Target, an anti-sigma factor antagonist from Streptosporangiaceae: MDEFTVDLDRHGDIVVIRLHGELDLRTAPTLRDCLAVALSQLDAPIVVVDASRLTFCDSSGVSVLLSGYGLAKAAGGHLALSCVGGRLTRVLEVTGLISHFQIFPTTHEALAELR

Starting design, a minibinder of 94 residues: NDDELFDDDFLEMIEVAFKNVFKNKENPEERLVEMYELIMEELLEMGSDNIKERMLEFSAIVIKQVKKFDPEKVEKVKKIIDGIVKKYIKKIEQ

Predicted starting complex, target first:
């Protein structure tokens, strides 16, 4: 049984993707598929990836987030992160990608800014 | 299981990361070591049957990126990588 899950919620024109569990090589495809769905639903999609329930992340997880960022920009939209901490912070810092993403302390703040 | 480790998304991430490393001219070697060791630790955690082959594969990826962004650093980076690889081979053989 796979303990990694992804929840999609619509907040007006913004899609919030909530991550639960461990994001690694095994589970990255689940996030990739979810991002593809979210990014296809609207013109110029704005996505917030909420990492508050993420308990682990490695480079496979970050690679999927970067790919989603690129797809959102190509579609004229945006991808932001919220509630970034733990291993996700470490991987972003080591790869030099932390400044690549717009990062909010909370999803609430992300929604207020990106509306 | 780990056959898709160095897929297109991973290679794109590495390209962006190396671009950022070589844009920042202060101590890019330290950043490169940190990133290389991060990936090596991930390889160990996965427990791949062909971990030495994966190390060499990643080394080739790194050298390709260095050639692309700062070809003058290739020989220096090769020496750094050789040292890191020797360190991790010892960990495997303990």
């Amino acid at each position: 049984m796979d303990e990694f899950t992804v929840d999609l919620d619509r907040h007006g024109d913004i899609v919030v993707i909530r991550l639960h569990g461990e994001l690694d090589l095994r589970t990255a495809p689940t996030l990739r598929d979810c991002l593809a769905v979210a990014l296809s639903q609207l013109d110029a999609p704005i996505v917030v990836v909420d990492a508050s329930r993420l308990t682990f992340c490695d480079s496979s997880g970050v690679s999927v987030l970067l790919s989603g960022y690129g797809l959102a920009k190509a579609a004229g939209g945006h991808l932001a992160l919220s509630c970034v901490g733990g291993r996700l912070t470490r991987v972003l810092e080591v790869t030099g990608l932390i400044s690549h993403f717009q990062i909010f302390p909370t999803t609430h703040e992300a929604l207020a800014e990106l509306r | 299981n780990d056959d898709e480790l160095f897929d297109d998304d991973f290679l794109e991430m590495i390209e962006v990361a190396f671009k950022n490393v070589f844009k920042n001219k202060e101590n890019p070697e330290e950043r490169l070591v940190e990133m290389y060791e991060l990936i090596m630790e991930e390889l160990l955690e996965m427990g791949s049957d062909n971990i030495k082959e994966r190390m060499l594969e990643f080394s080739a990826i790194v050298i390709k990126q260095v050639k692309k962004f700062d070809p003058e650093k290739v020989e220096k980076v090769k020496k750094i990588i050789d040292g890191i690889v020797k360190k991790y081979i010892k960990k495997i053989e303990q």

The site is mostly helical. The target offers a largely nonpolar surface made of Val62, Leu66, Val91, Val94, Thr95 and Leu97, along with polar groups at Arg32, Asp58, Ser59, Ser63 and Ser67. The binder meets these mainly with its first two helices, while its opening loop reaches target Leu25 and Arg32. Nothing here has been measured: every structure and every outcome is a computed prediction.

Each variant is made from the best design so far, called the parent, and is compared with it. All edits are to the binder.

## Variant 1: Lys25Gly

Tighter or looser binding after Lys25Gly?

Prediction: neither, really. Binder position 25 lies in the loop between the first two helices, and neither lysine nor glycine keeps up a contact with the target. A salt bridge appears elsewhere, between binder Glu45 and target Arg87, but brings no evident advantage. The parent stays.

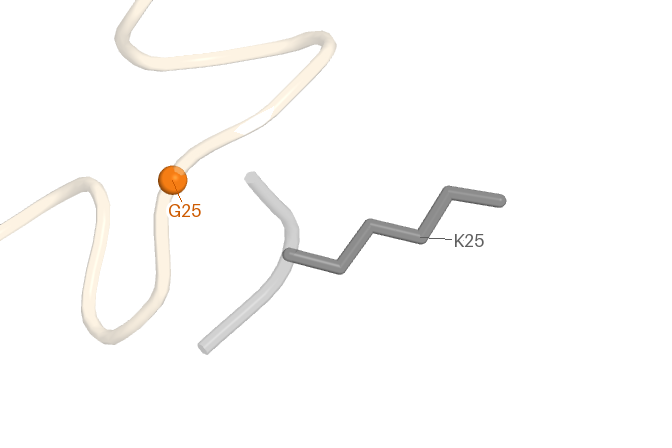
Lys25Gly, with the old residue in gray and the new in orange; target residues, blue in these close-ups, are too distant to be drawn here. These views use one predicted model apiece and draw its polar contacts as dashes; the text counts only contacts that most of the models share.

## Variant 2: Glu42Leu

Does Glu42Leu reduce binding to the target?

Prediction: yes, it reduces it greatly. Glu42, in the binder's second helix, rests against target Asp58 and Ser59 and hydrogen-bonds to both the backbone and the side chain of that serine. Leucine removes a negative charge close to Asp58, which might seem helpful, but its side chain cannot make either bond. The variant has no reliable modelled pose, suggesting that the hydrogen bonds outweigh any repulsion. The edit is dropped.

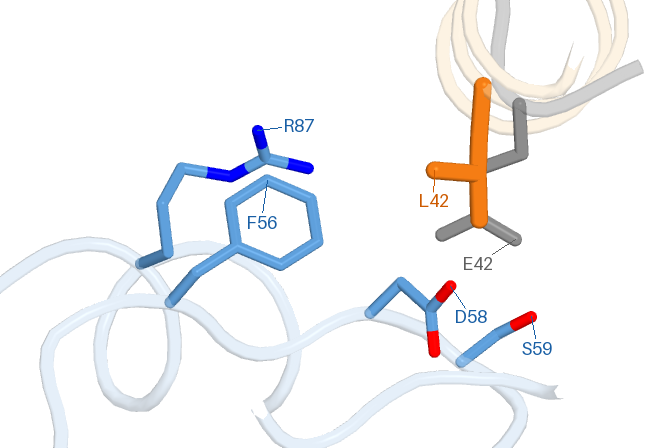
Glu42Leu, shown with target Phe56, Asp58, Ser59 and Arg87.

## Variant 3: Asp9Glu/Ala17Pro

Gain, loss or no change from Asp9Glu/Ala17Pro?

Prediction: a large loss. In the parent's first helix, Asp9 forms a salt bridge with target Arg32, touches Ser63 and hydrogen-bonds to Ser67, while binder Ala17 sits against target Thr95. The variant cannot be placed on the target with confidence. Glutamate keeps the charge but may overreach these partners, and proline tends to disrupt a helix. Either edit could be responsible, and neither is kept.

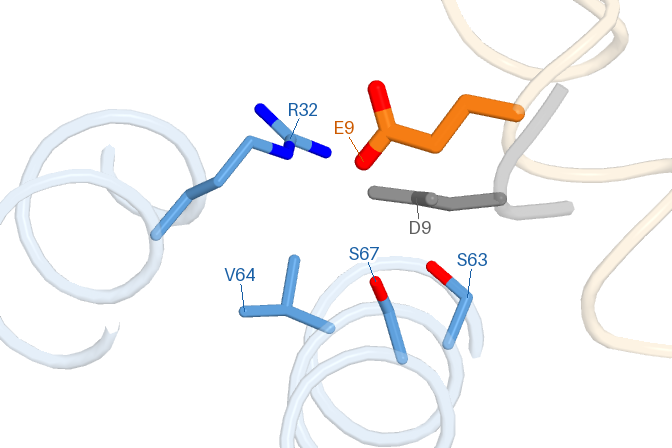
Asp9Glu, shown with target Arg32, Ser63, Val64 and Ser67.

## Variant 4: Arg31Lys

Is binding gained or reduced with Arg31Lys?

Prediction: neither; it is essentially unchanged. Arg31, in the binder's second helix, donates a hydrogen bond to the backbone of target Glu93, and lysine does the same. Both are long, positively charged donors, so either appears to serve. The parent keeps its arginine.

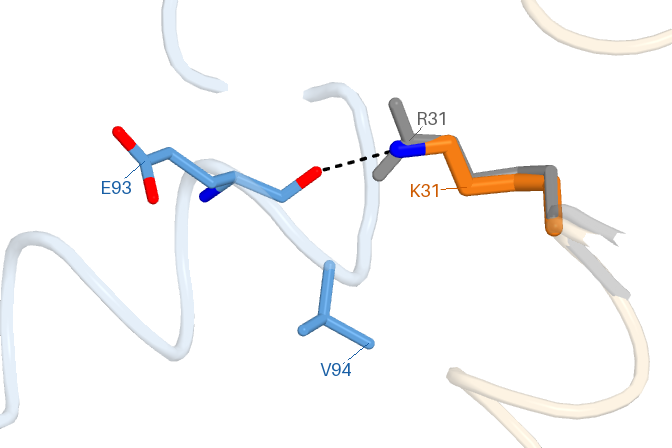
Arg31Lys beside target Glu93 and Val94.

## Variant 5: Asp2Asn

Would you expect Asp2Asn to help this binder engage the target?

Prediction: no, engagement seems unaffected. Asp2, in the binder's opening loop, only grazes target Leu25, and asparagine makes no lasting contact. The hydrogen bond from binder Arg31 to target Glu93 also disappears, which hints that it contributes little. The edit is not carried forward.

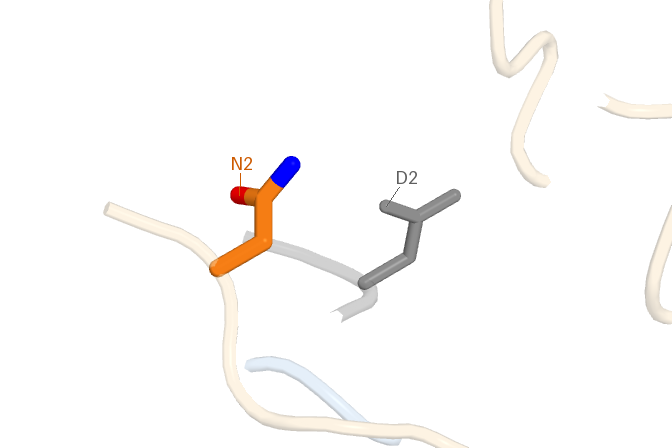
Asp2Asn, with no target residue near enough to draw.

## Variant 6: Leu5Tyr/Glu42Thr

Tighter or looser binding after Leu5Tyr/Glu42Thr?

Prediction: much looser, with no dependable pose. Leu5, in the binder's opening loop, makes a nonpolar contact with target Leu25, where tyrosine would be bulkier and more polar. Threonine can form hydrogen bonds, but is probably too short to reach target Ser59 as binder Glu42 does. The result agrees with that of Glu42Leu, although the tyrosine may share the blame. Both edits are discarded.

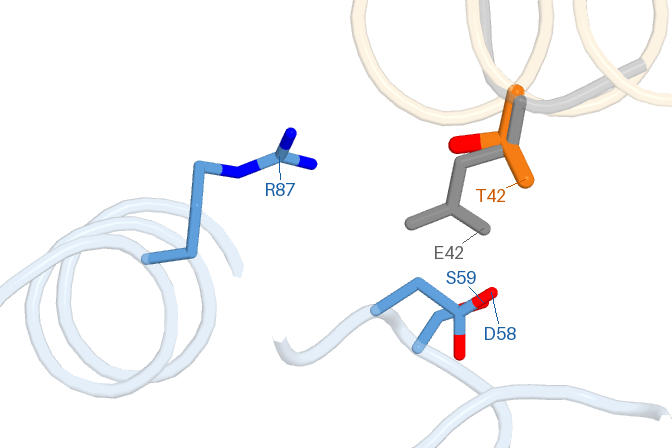
Glu42Thr, shown with target Asp58, Ser59 and Arg87.

## Variant 7: Asp9Asn

Does Asp9Asn reduce binding to the target?

Prediction: yes, it reduces it sharply. Asparagine is about the size of aspartate and could in principle still hydrogen-bond to target Ser67, but it has no charge to pair with target Arg32. This single edit in the first helix leaves the binder without a convincing pose, so the salt bridge is probably a main support of the interface. The parent retains Asp9.

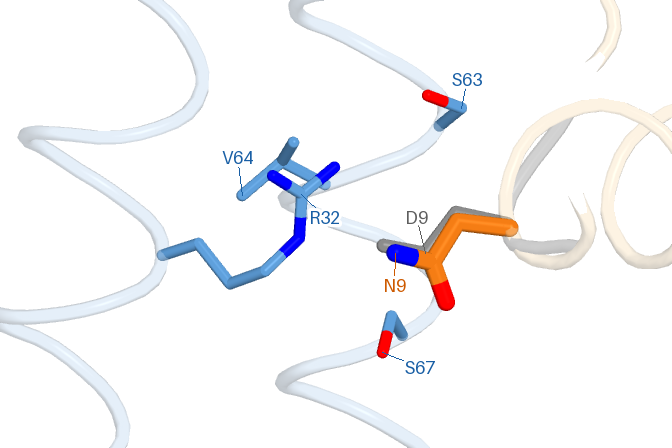
Asp9Asn, shown with target Arg32, Ser63, Val64 and Ser67.

## Variant 8: Asp7Asn/Glu34Tyr

Gain, loss or no change from Asp7Asn/Glu34Tyr?

Prediction: a heavy loss. Asp7, in the opening loop, is the binder's other salt-bridge partner for target Arg32, while Glu34, in its second helix, just brushes target Val94. The edits remove both negative charges and add a bulky ring, and the binder's placement becomes uncertain. Weaker pairing with Arg32 is a plausible cause, but the two effects cannot be separated. The parent stands.

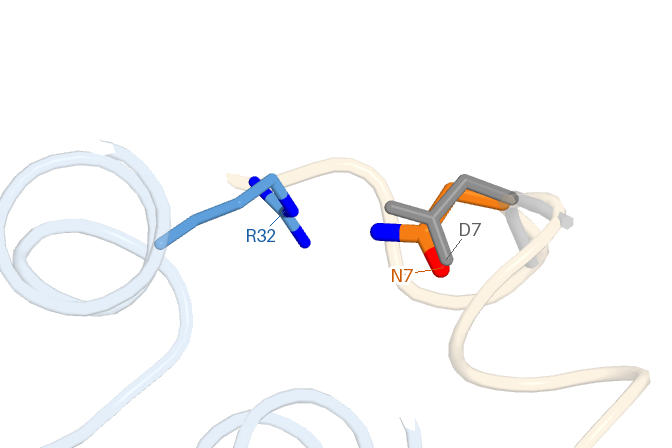
Asp7Asn, shown with target Arg32.

## Variant 9: Val21Phe

Is binding gained or reduced with Val21Phe?

Prediction: gained. Valine at this position in the binder's first helix has no consistent contact with the target, whereas phenylalanine lies against target Thr95. The larger ring probably spans a gap and buries surface that valine cannot reach. Binder Met46 loses its contact with target Leu25, yet the balance is favorable. This variant becomes the parent.

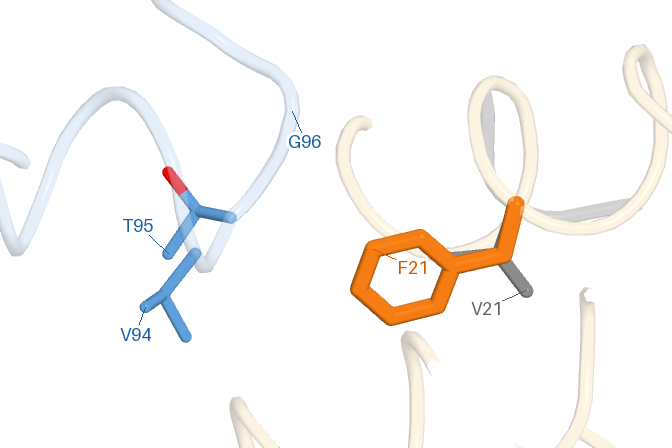
Val21Phe beside target Val94, Thr95 and Gly96.

## Variant 10: Glu4Leu/Glu34Ile

Would you expect Glu4Leu/Glu34Ile to help this binder engage the target?

Prediction: no, it should severely hinder engagement. In the new parent, Glu4 of the opening loop is only lightly in touch with target Leu25, while Glu34 of the second helix now rests against target Val94. Nonpolar replacements might look well matched to those partners, but no trustworthy pose emerges. The contacts alone do not explain the loss or assign it to one edit. Neither is retained.

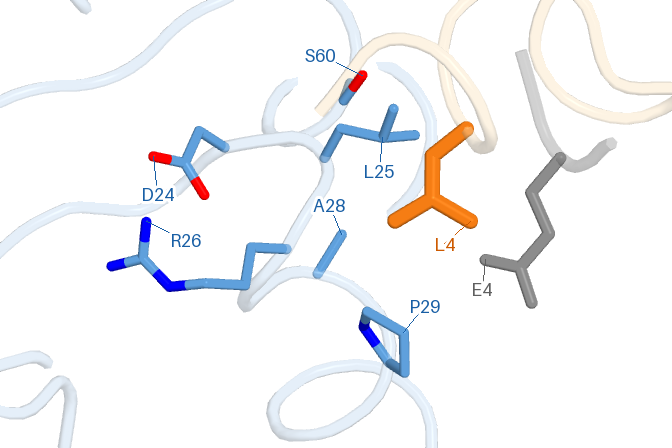
Glu4Leu, shown with target residues including Asp24, Leu25, Arg26 and Ser60.

## Variant 11: Glu34Ser

Tighter or looser binding after Glu34Ser?

Prediction: far looser. Glutamate is long enough to lie against target Val94, whereas serine scarcely reaches it. Here binder position 34 is tested alone, and it clearly matters. Lost packing may be only part of the reason, since the variants carrying the larger tyrosine and isoleucine also fare badly, albeit alongside other edits. All three remove the negative charge, so both reach and charge may count. Glu34 stays.

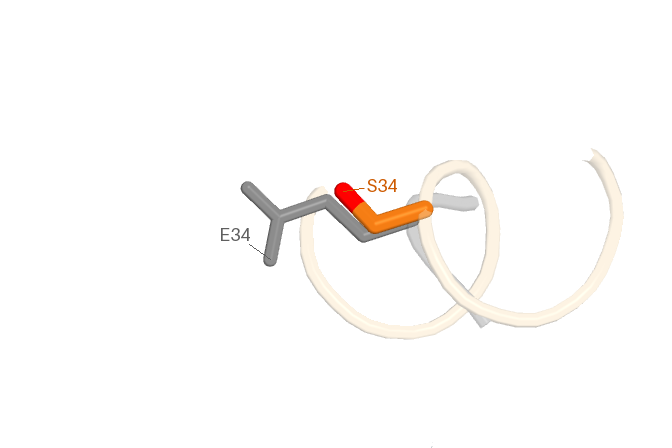
Glu34Ser, with no target residue close enough to be shown.

## Variant 12: Ala17Ser/Leu38Phe

Does Ala17Ser/Leu38Phe reduce binding to the target?

Prediction: no, it increases it. In the binder's first helix, Ala17 simply touches target Thr95, whereas serine offers a hydroxyl that hydrogen-bonds to that residue's backbone. In the second helix, Leu38 contacts target Val91 and Val94. Phenylalanine keeps both and extends to target Arg87 and Arg90, whose long side chains can make good surfaces for an aromatic ring.

Nearby, binder Glu34 gains a salt bridge with target Arg90, and binder Ile39 settles against target Ser59. The improvement may come from the hydrogen bond, the broader packing or these adjustments, and neither edit can be credited alone. Both pass into the new parent, joining Val21Phe.

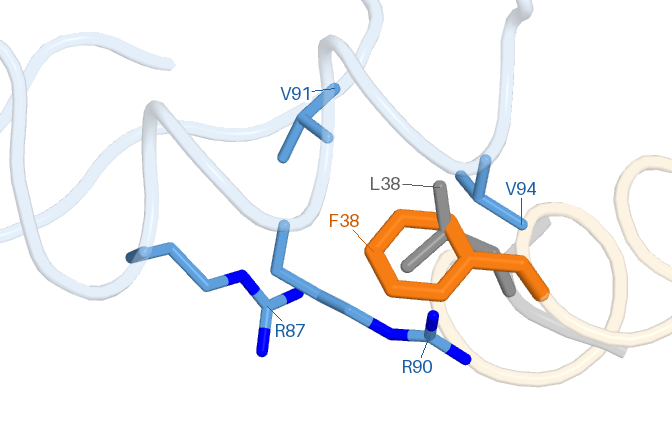
Leu38Phe beside target Arg87, Arg90, Val91 and Val94.

## Variant 13: Asp3Leu/Leu32Ile

Gain, loss or no change from Asp3Leu/Leu32Ile?

Prediction: no appreciable change. Asp3, in the binder's opening loop, has no stable partner on the target, while leucine there reaches target Leu25 and Arg26. Binder position 32, in the second helix, stays out of the interface with either side chain. The added contact may be too exposed or too mobile to be worth much. The parent is kept.

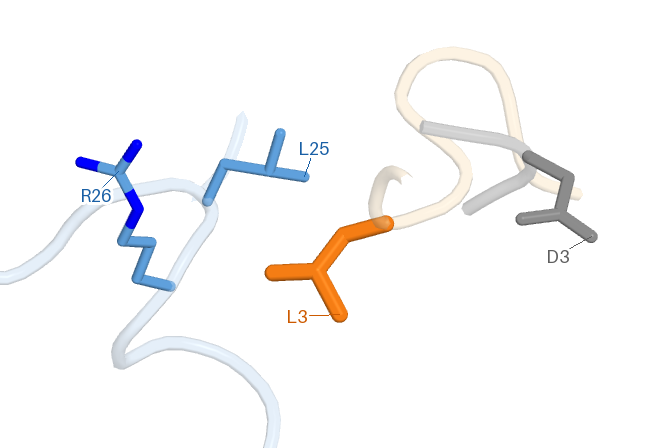
Asp3Leu beside target Leu25 and Arg26.

## Variant 14: Leu5Met

Is binding gained or reduced with Leu5Met?

Prediction: neither; it stays about the same. Leucine and methionine both lean on target Leu25 from the binder's opening loop. Their similar size and nonpolar character probably make them interchangeable here. The edit is not adopted.

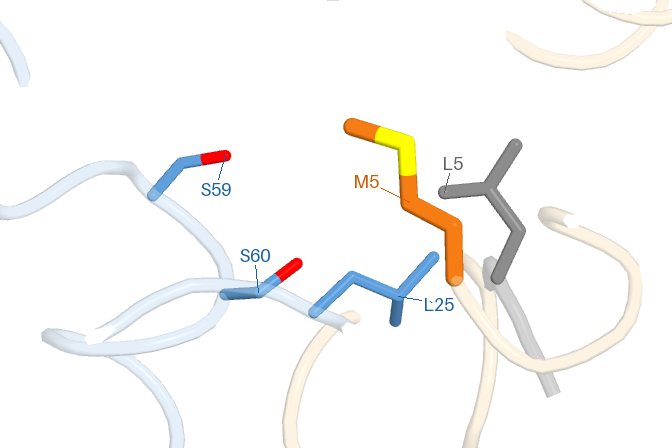
Leu5Met, shown with target Leu25, Ser59 and Ser60.

## Variant 15: Glu4Ser

Would you expect Glu4Ser to help this binder engage the target?

Prediction: no, engagement looks much as before. Serine, like glutamate, only skims target Leu25, so this loop position seems to need neither length nor charge. That points toward Glu34Ile as the likelier cause of the loss with Glu4Leu/Glu34Ile, though serine is no direct test of leucine. The parent remains.

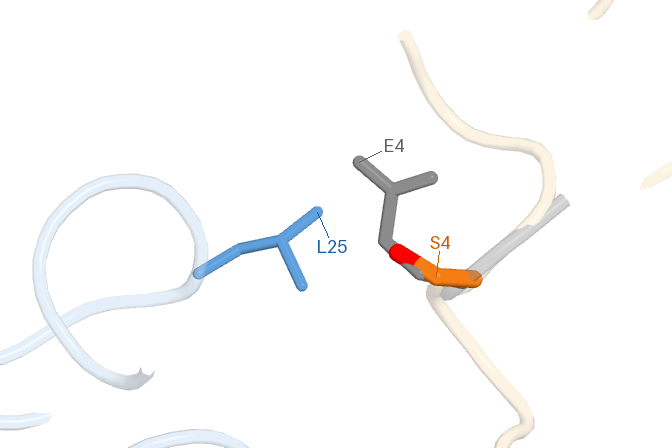
Glu4Ser, shown with target Leu25.

## Variant 16: Glu53Asp

Tighter or looser binding after Glu53Asp?

Prediction: neither, really. Position 53 is in the binder's third helix, and neither acid holds a contact with the target. Shortening the side chain while keeping its charge would be expected to matter little there. The edit is left behind.

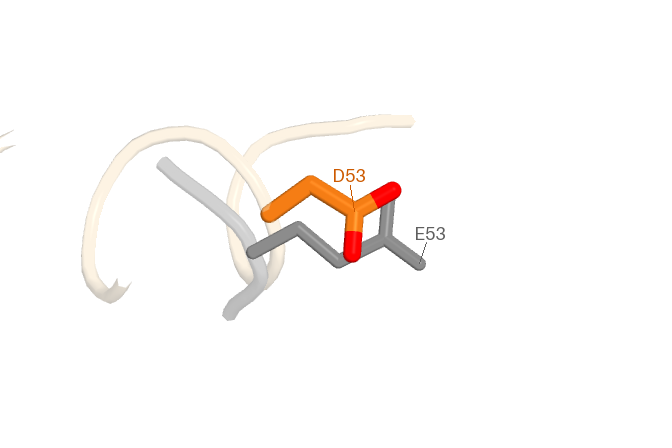
Glu53Asp, with no target residue within drawing range.

## What this target wants

The best design is variant 12, which carries Ala17Ser/Val21Phe/Leu38Phe. It is predicted to bind far better than the starting design, and its interface is modelled with confidence.

Final design: NDDELFDDDFLEMIEVSFKNFFKNKENPEERLVEMYEFIMEELLEMGSDNIKERMLEFSAIVIKQVKKFDPEKVEKVKKIIDGIVKKYIKKIEQ

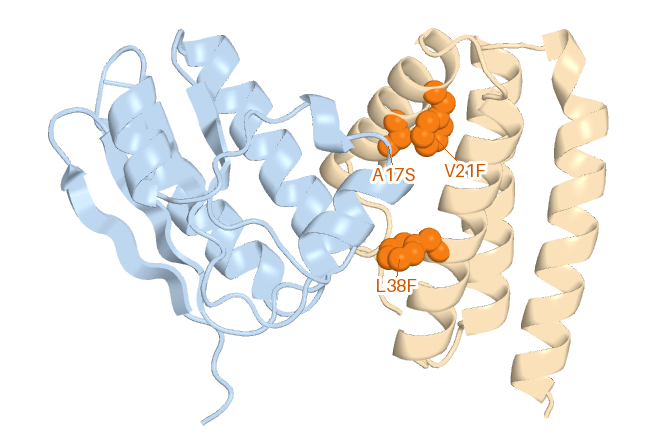
The final complex, with the target in pale blue, the binder in pale orange and the side chains of Ala17Ser/Val21Phe/Leu38Phe as orange spheres.

The predictions favor a nonpolar center with aromatic rings that extend its reach. Binder Met13 and Val16 cover target Leu66 and Leu97, and binder Met35 meets target Thr95, though none of these is tested by an edit. Binder Phe21 also lies on Thr95 and helps in its own right. Binder Ser17 and Phe38 are favored as a pair, providing a small hydrogen-bond donor for the backbone of target Thr95 and a ring across target Arg87, Arg90, Val91 and Val94.

Around that center, the predictions favor well-placed acids on the binder: Asp9 for target Arg32 and Ser67, Glu34 for target Arg90 and Val94, and Glu42 for target Ser59. Binder Asp7 may belong with them, although its role is never isolated. There is more freedom at binder position 5, which takes leucine or methionine, and at position 31, which takes arginine or lysine. The edits tried at binder positions 2 to 4 or away from the interface offer no predicted gain.

The main thing to avoid is replacing the interface acids with neutral side chains, even where a like charge or a nonpolar neighbor seems to invite it. Lengthening binder Asp9 and placing proline in the first helix are also disfavored, at least in combination.